Q: An exposed-looking leucine ends the target chain and forms part of the binding site. The target is a DUF4240 domain-containing protein from Pseudomonadaceae: MSAKSEAFWNQLCADAGVDPQRRLAARQAVLADAKALDSCFYRADDNDPEGEELDLGDAKVLFLGPFEAPVEWDAAEREEFFGESDPSAFFNALIECEAEPGSKAFFLPEIGDFVAVMPTPDKVEMYFLHDWSDEEDGCHCVLVRADVDL

The starting design is an 85-residue helical minibinder: RLLRIAARIVRRQLRALGLPDNPEVVAESLRESIPEVREEFRREGIDVAEIDTPGGIAVVVNYHMDHLDRYLALMDEYAREHGLR

Structure prediction before any mutation:
Amino acid sequence: MSAKSEAFWNQLCADAGVDPQRRLAARQAVLADAKALDSCFYRADDNDPEGEELDLGDAKVLFLGPFEAPVEWDAAEREEFFGESDPSAFFNALIECEAEPGSKAFFLPEIGDFVAVMPTPDKVEMYFLHDWSDEEDGCHCVLVRADVDL
Amino acid sequence: RLLRIAARIVRRQLRALGLPDNPEVVAESLRESIPEVREEFRREGIDVAEIDTPGGIAVVVNYHMDHLDRYLALMDEYAREHGLR
Repeated sequence: MSAKSEAFWNQLCADAGVDPQRRLAARQAVLADAKALDSCFYRADDNDPEGEELDLGDAKVLFLGPFEAPVEWDAAEREEFFGESDPSAFFNALIECEAEPGSKAFFLPEIGDFVAVMPTPDKVEMYFLHDWSDEEDGCHCVLVRADVDL
Repeated sequence: RLLRIAARIVRRQLRALGLPDNPEVVAESLRESIPEVREEFRREGIDVAEIDTPGGIAVVVNYHMDHLDRYLALMDEYAREHGLR
């Protein structure tokens, strides 16, 4: 990592309240994981909602399994989180942008991002990013499968 | 629109497979194929109103990847008609 990229990373982690060395190790583990899948991120342009989505770039998605609501949630909390979506369409994943931190291509996920995951070069599965938190052990995301109702 | 995302995905997939990926040819062949995709899913009892959604993108992309020979033929026909490669 260049000195410019390291400075960007240290500031990013400081803003998130996480240790930059641990967070970097977690990022590198995802990017190197053979089970991590290729993906492309797209984002609605708030200034032109009828126009083209922004092509954010490539990221690795490491699925961790189905999302399970914490047992302490009541019915209202479950309804607020899942909305009208089937709870079985929600998945936990670690996600890391493939671009070098601080570069123009580097991005962080945002809720509502449109994620095209390609488990193989000839298949695509579409997801929305439903929730995310940057933790010391990685960028923890909840993805909602957008193509299961077809 | 969402078809542009489908075209970008398909171009990436074609490039990974070492196949022709001219951006205009890919995008217009996808657009021309939509009635065929809608009809195929209508016969199977699937509501095709969702083609303009994220799920619809996956349906269109995966359909053509499952029928790649036909899709490549559509691309070749379009390219030939318009003097493209």

How do they meet?

A: All structures and outcomes here are computed predictions, not measurements, and real binding may differ. On binder helix 1, R4 and R12 form salt bridges with target E52 and D58. Helix 4 lies against target F114, V124, F128 and that terminal leucine, L150.

Q: In the first round, does binder edit N62→Y improve recognition of the target?

A: No, predicted recognition worsens sharply. N62, on helix 4, hydrogen-bonds to the backbone of target V124. Tyrosine may be too large to preserve that bond, though the variant has no reliable pose to inspect.

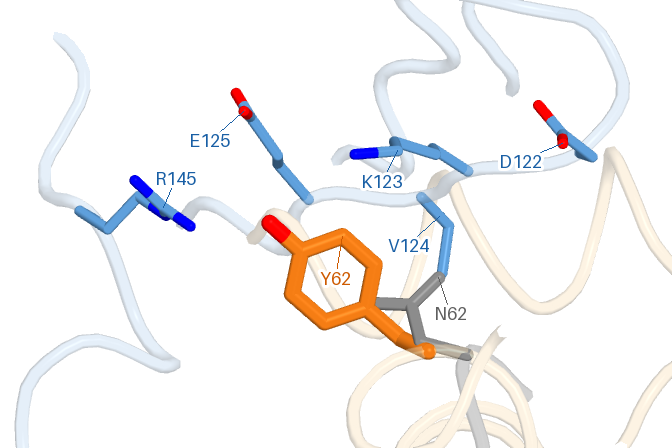
N62→Y overlaid on the earlier pose, with the old side chain gray, the new one orange and target residues, including K123 and V124, blue. The close-ups each come from a single predicted structure, whose polar contacts are dashed; the text counts only contacts that most of the models share.

Q: Does A58→W help or hurt?

A: It hurts predicted binding. A58, on helix 4, just grazes target V124, M126 and D147. With tryptophan the binder's placement becomes uncertain, perhaps because the gap cannot hold a bulky ring system.

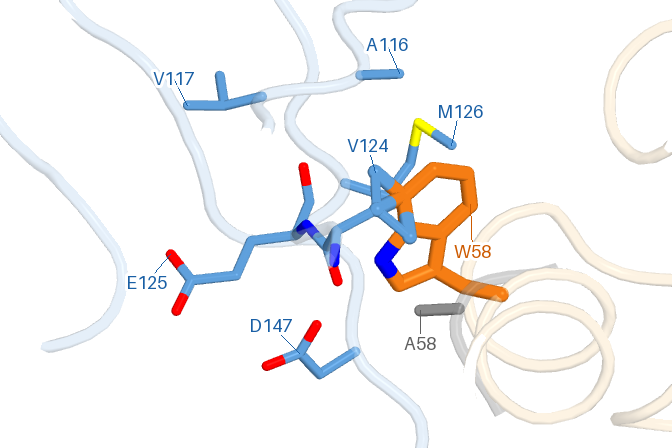
A58→W beside target V124, M126 and D147.

Q: Rank Q13→M with E50→L and G55→A against the best design so far. Which binds more strongly?

A: The starting design, by a wide predicted margin. Its Q13, on helix 1, touches target P121 and D122, while E50 on helix 3 and G55 on helix 4 skim target L150. The variant cannot be placed reliably, and this round alone cannot assign blame.

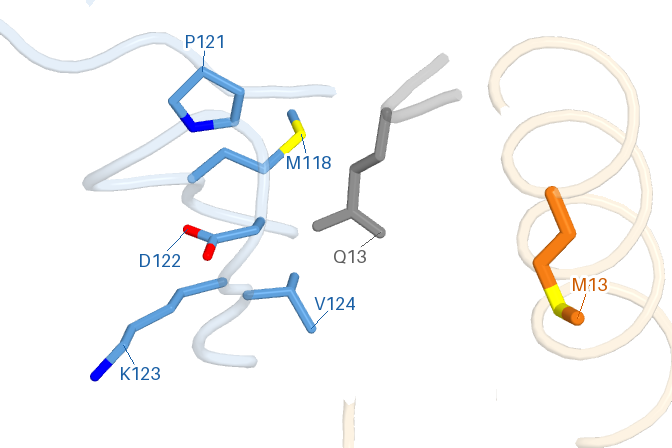
Q13→M overlaid on the earlier pose, near target M118, P121 and D122.

Q: Is Q13→M alone predicted to be an improvement?

A: Yes, a large one, and it is carried forward. Methionine gives up glutamine's hydrogen bond to the target P121 backbone but still touches P121 and D122, and adds M118, K123 and V124. A flexible nonpolar chain seems to fill this loop better. The previous loss therefore appears to involve E50→L, G55→A or both.

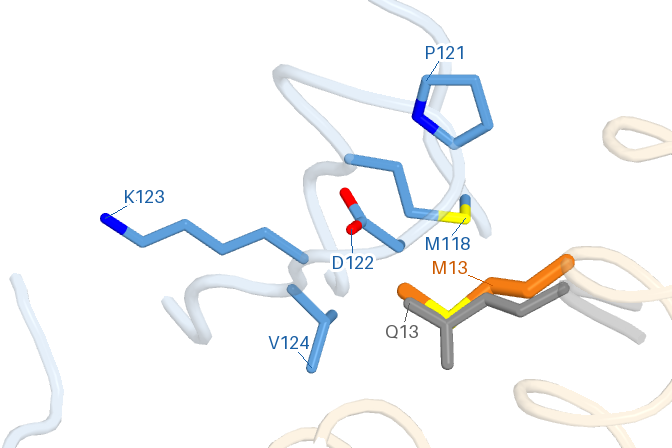
Q13→M beside target M118 and P121 through V124.

Q: Are I5→Q, V59→E and L84→A together deleterious to binding?

A: Yes, they are predicted to be. On helix 1, I5 rests against target Y42 and E53, whereas glutamine only hydrogen-bonds to E53. On helix 4, glutamate loses V59's contact with target L150. Binder loop position 84 has no lasting contact either way. Lost nonpolar packing is a plausible cause, but no edit is isolated.

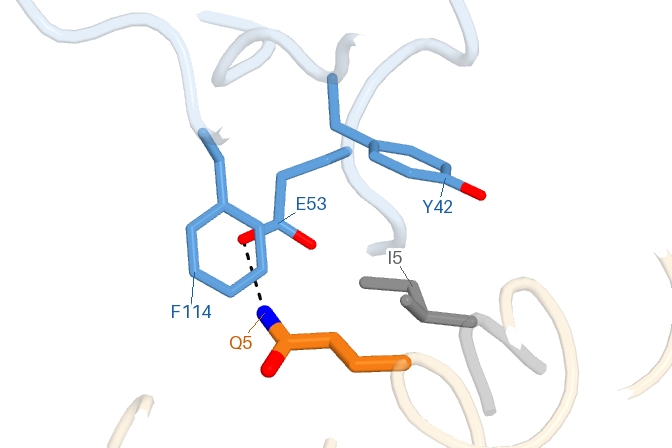
I5→Q beside target Y42, E53 and F114.

Q: Does M13→R gain or lose affinity?

A: It loses a great deal of predicted affinity. Methionine's fit against target M118 and the adjoining loop gives way to an uncertain pose. Although target D122 is acidic, this spot apparently prefers a nonpolar chain to a bulky charge.

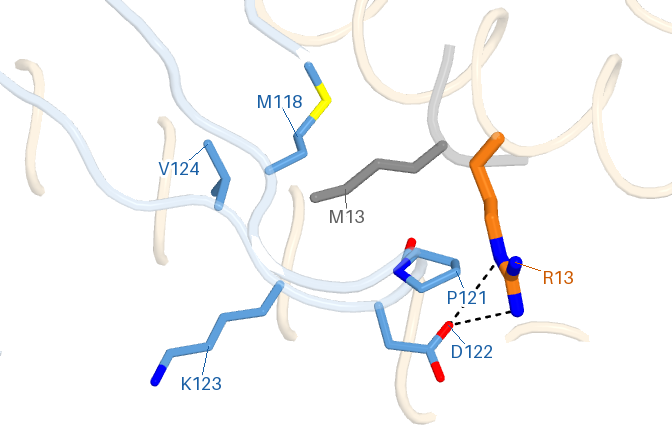
M13→R beside target M118, D122 and V124.

Q: Does F41→L improve recognition?

A: No, modelled recognition is much worse. F41, on helix 2, leans on target V148 and L150, and the leucine variant has no dependable placement. The larger ring may be needed to cover the target's tail or to brace the binder's own helices.

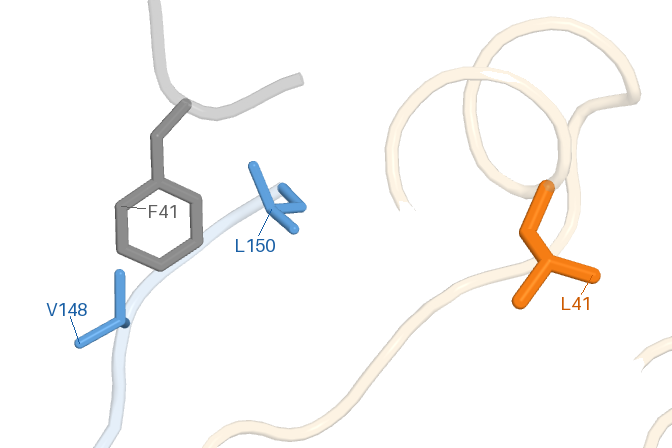
F41→L overlaid on the earlier pose, near target V148 and L150.

Q: Does R12→K help or hurt?

A: It hurts in the prediction. Lysine keeps this helix 1 position's salt bridge to target D58 and its contacts with C40 and M118. It adds D38 but drops a hydrogen bond to the S39 backbone. Binder F41 and E44 also lose target L150, and I46 loses target V148, so the cost could be local or distant.

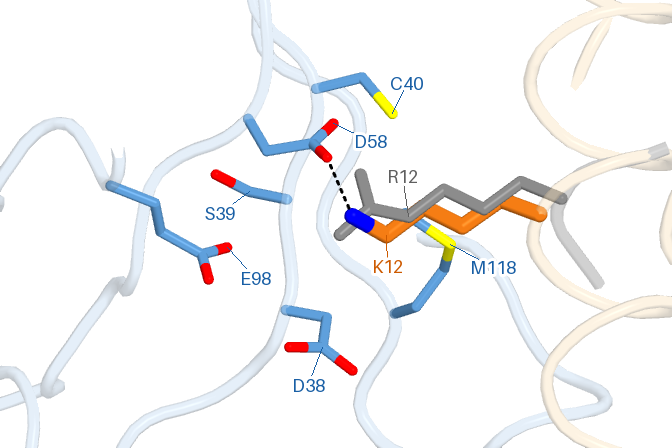
R12→K beside target D38, S39, C40 and D58.

Q: Which binds more strongly, M65→K or the best design so far?

A: The best design so far is expected to bind far more strongly. M65, on helix 4, lies against target D122. Lysine could in principle pair with that acid, yet no trustworthy pose emerges, suggesting that methionine's packing matters more than an opposite charge.

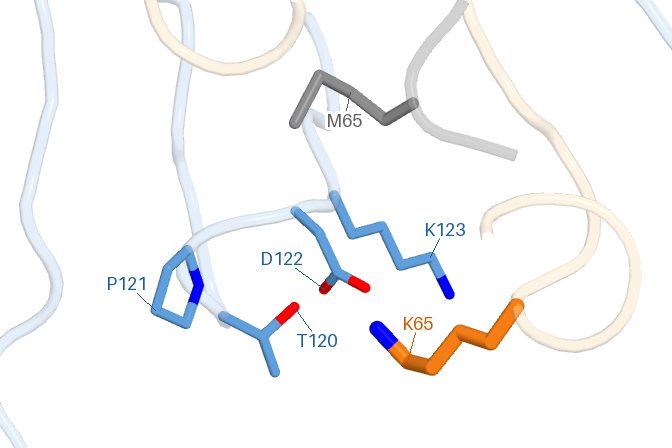
M65→K overlaid on the earlier pose, near target P121, D122 and K123.

Q: Is F41→R predicted to be an improvement?

A: No, a long step backward. Arginine puts a charge where the ring meets nonpolar target V148 and L150, and the pose becomes unreliable. Since leucine also fares badly, phenylalanine's shape probably matters along with its hydrophobicity.

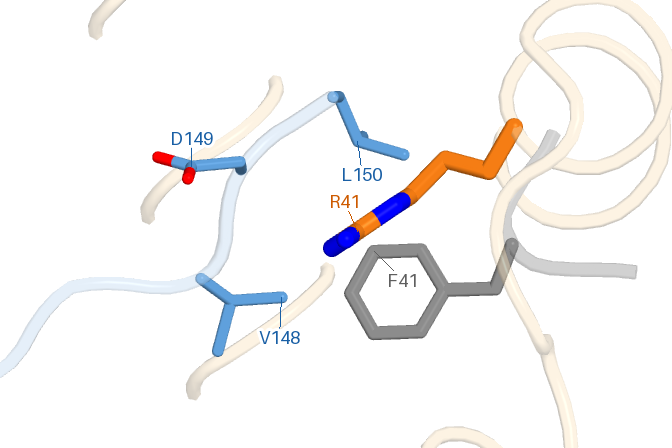
F41→R overlaid on the earlier pose, near target V148, D149 and L150.

Q: Is the combination E44→R, V48→E and M75→F deleterious?

A: No, it is predicted to be advantageous, and all three edits are kept. On helix 2, E44 rests on target L150, while arginine only brushes D149 and L150. Binder positions 48 on helix 3 and 75 on helix 5 have no lasting target contact before or after. Elsewhere, binder E50, I57 and A58 gain target L150, M126 and D147 respectively, while F41, I46 and N62 shed some packing. Positive charge may suit the acidic tail, but the credit cannot be divided.

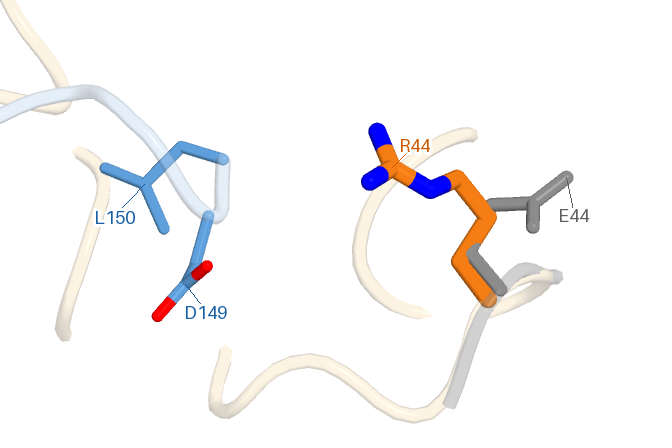
E44→R beside target D149 and L150.

Q: On this background, does R12→K gain or lose affinity?

A: It gains predicted affinity and is carried forward. Lysine again keeps the salt bridge to target D58, adds D38 and loses the S39 hydrogen bond, here also giving up a salt bridge to E98. Binder R8 gains target C40, and A58 loses target D147. The local contacts do not explain the reversal. Possibly it matters that the tail contacts lost with the earlier R12→K are already absent.

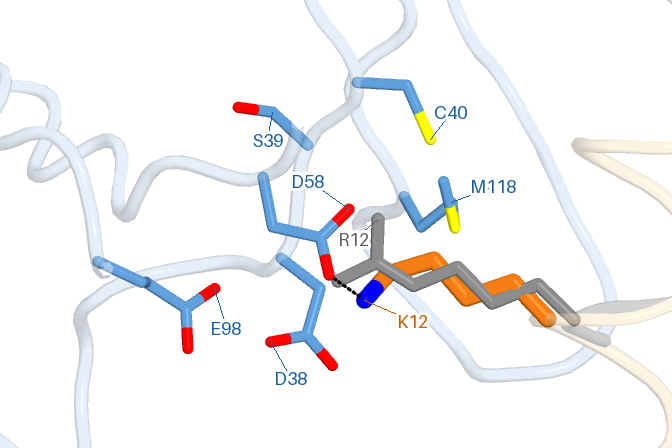
R12→K beside target D38, S39, D58 and E98.

Q: Does I46→L confer better recognition?

A: No, computed recognition worsens. Both side chains reach target L150 from a binder loop. With leucine, binder F41 and R44 gain contact with L150 while E50 loses it. These shifts offer no clear explanation.

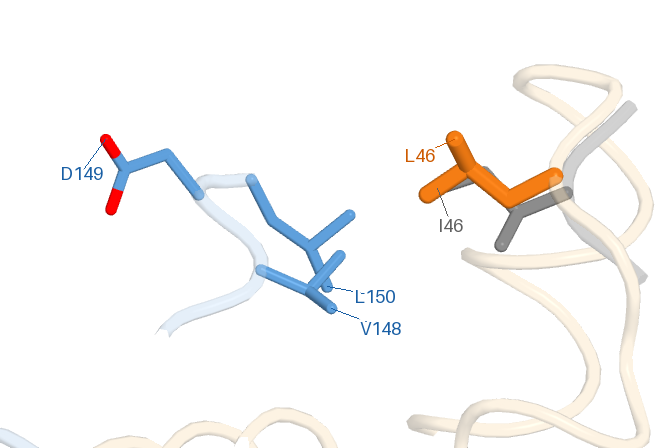
I46→L beside target V148, D149 and L150.

Q: Do R4→N, R44→F and G55→L together help or hurt?

A: They hurt predicted binding badly. Asparagine swaps R4's salt bridge with target E52 for a hydrogen bond, and phenylalanine loses R44's light touch on the tail. Leucine presses on target D147, which glycine only skims, while binder A58 and V59 lose target M126 and L150 respectively. Any of the edits could contribute.

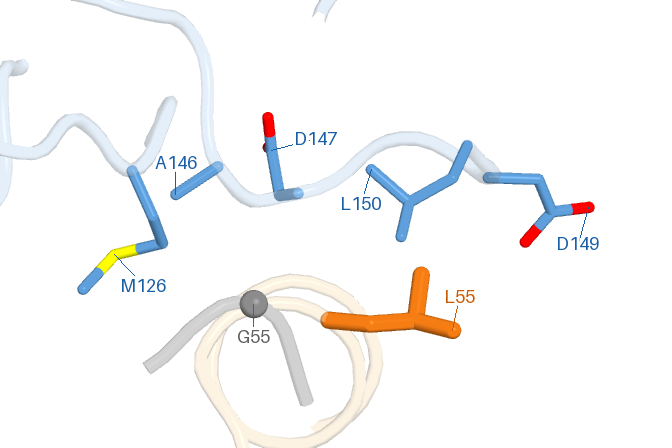
G55→L beside target M126, D147 and L150.

Q: How does G55→I rank against the best design so far?

A: It is predicted to bind far more weakly. Glycine lightly touches target M126, A146, D147 and L150. Isoleucine sits firmly against the last three, and binder E50 loses L150. Added contact need not mean better fit: the branched side chain probably crowds the place where helix 4 approaches the target.

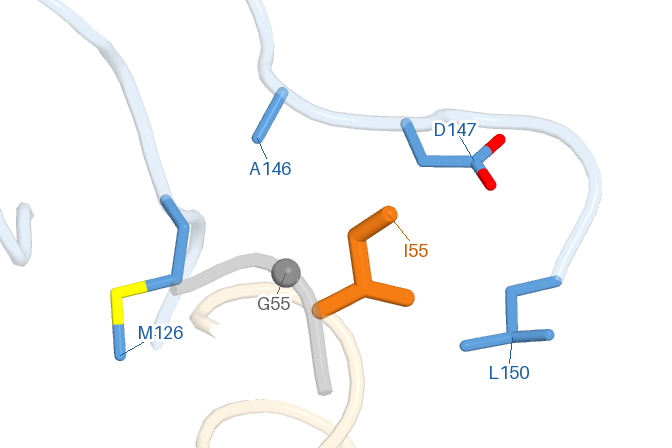
G55→I beside target M126, A146, D147 and L150.

Q: Is I5→L with G55→H and V59→S a predicted improvement?

A: No, a large setback. Leucine keeps target Y42, adding a backbone hydrogen bond there and contact with F114. Histidine goes beyond glycine's light touch to meet target D147 and hydrogen-bond to the V148 backbone, while serine loses V59's hold on target L150. Crowding at binder position 55 fits the earlier rounds, but is not isolated here.

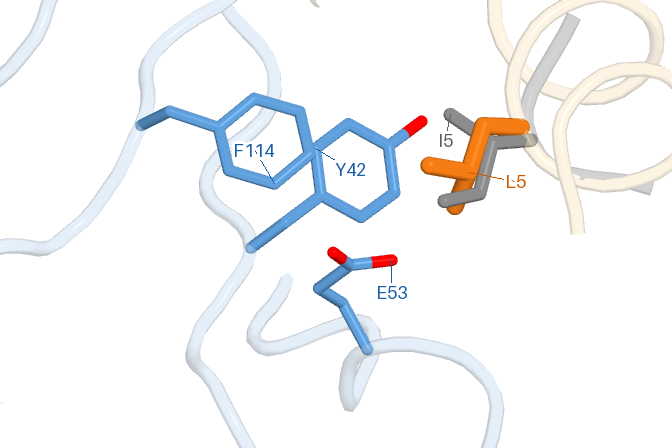
I5→L beside target Y42, E53 and F114.

Q: Which design is best overall?

A: The one carrying R12→K, Q13→M, E44→R, V48→E and M75→F. It is predicted to bind far better than the start, with a confidently modelled interface: RLLRIAARIVRKMLRALGLPDNPEVVAESLRESIPEVREEFRRRGIDEAEIDTPGGIAVVVNYHMDHLDRYLALFDEYAREHGLR

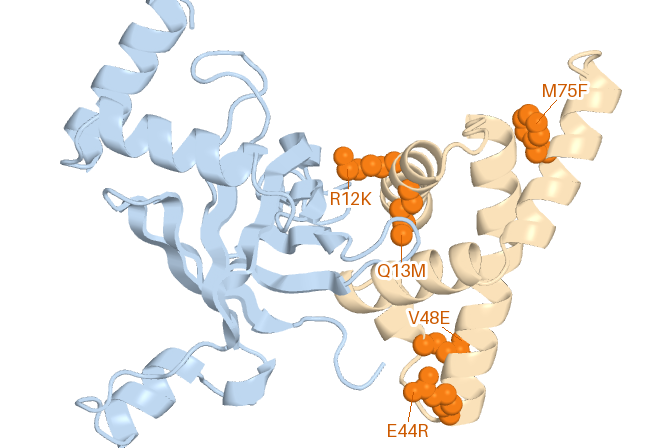
The final complex, with the target pale blue, the binder pale orange and side chains that differ from the start as orange spheres.

Q: What does this target want from a binder?

A: The predictions favor positive charges on helix 1, where R1, R4, R8 and K12 pair with the acidic patch of target E52, E53, D55 and D58. Whether lysine or arginine suits binder position 12 depends on the other residues. Position 13 favors methionine over glutamine or arginine, tucked against target M118 and its adjoining loop.

On helix 4, they favor P54, I57 and a small A58 over target M126, V61 against target V124, N62 hydrogen-bonding to that valine's backbone, and uncharged M65 beside target D122. Binder I46, E50 and V59 gather around target L150, and F41 does better than either replacement.

They disfavor bulk at binder positions 55, 58 and 62, positive charge at 13, 41 and 65, and even the modest change to leucine at 46.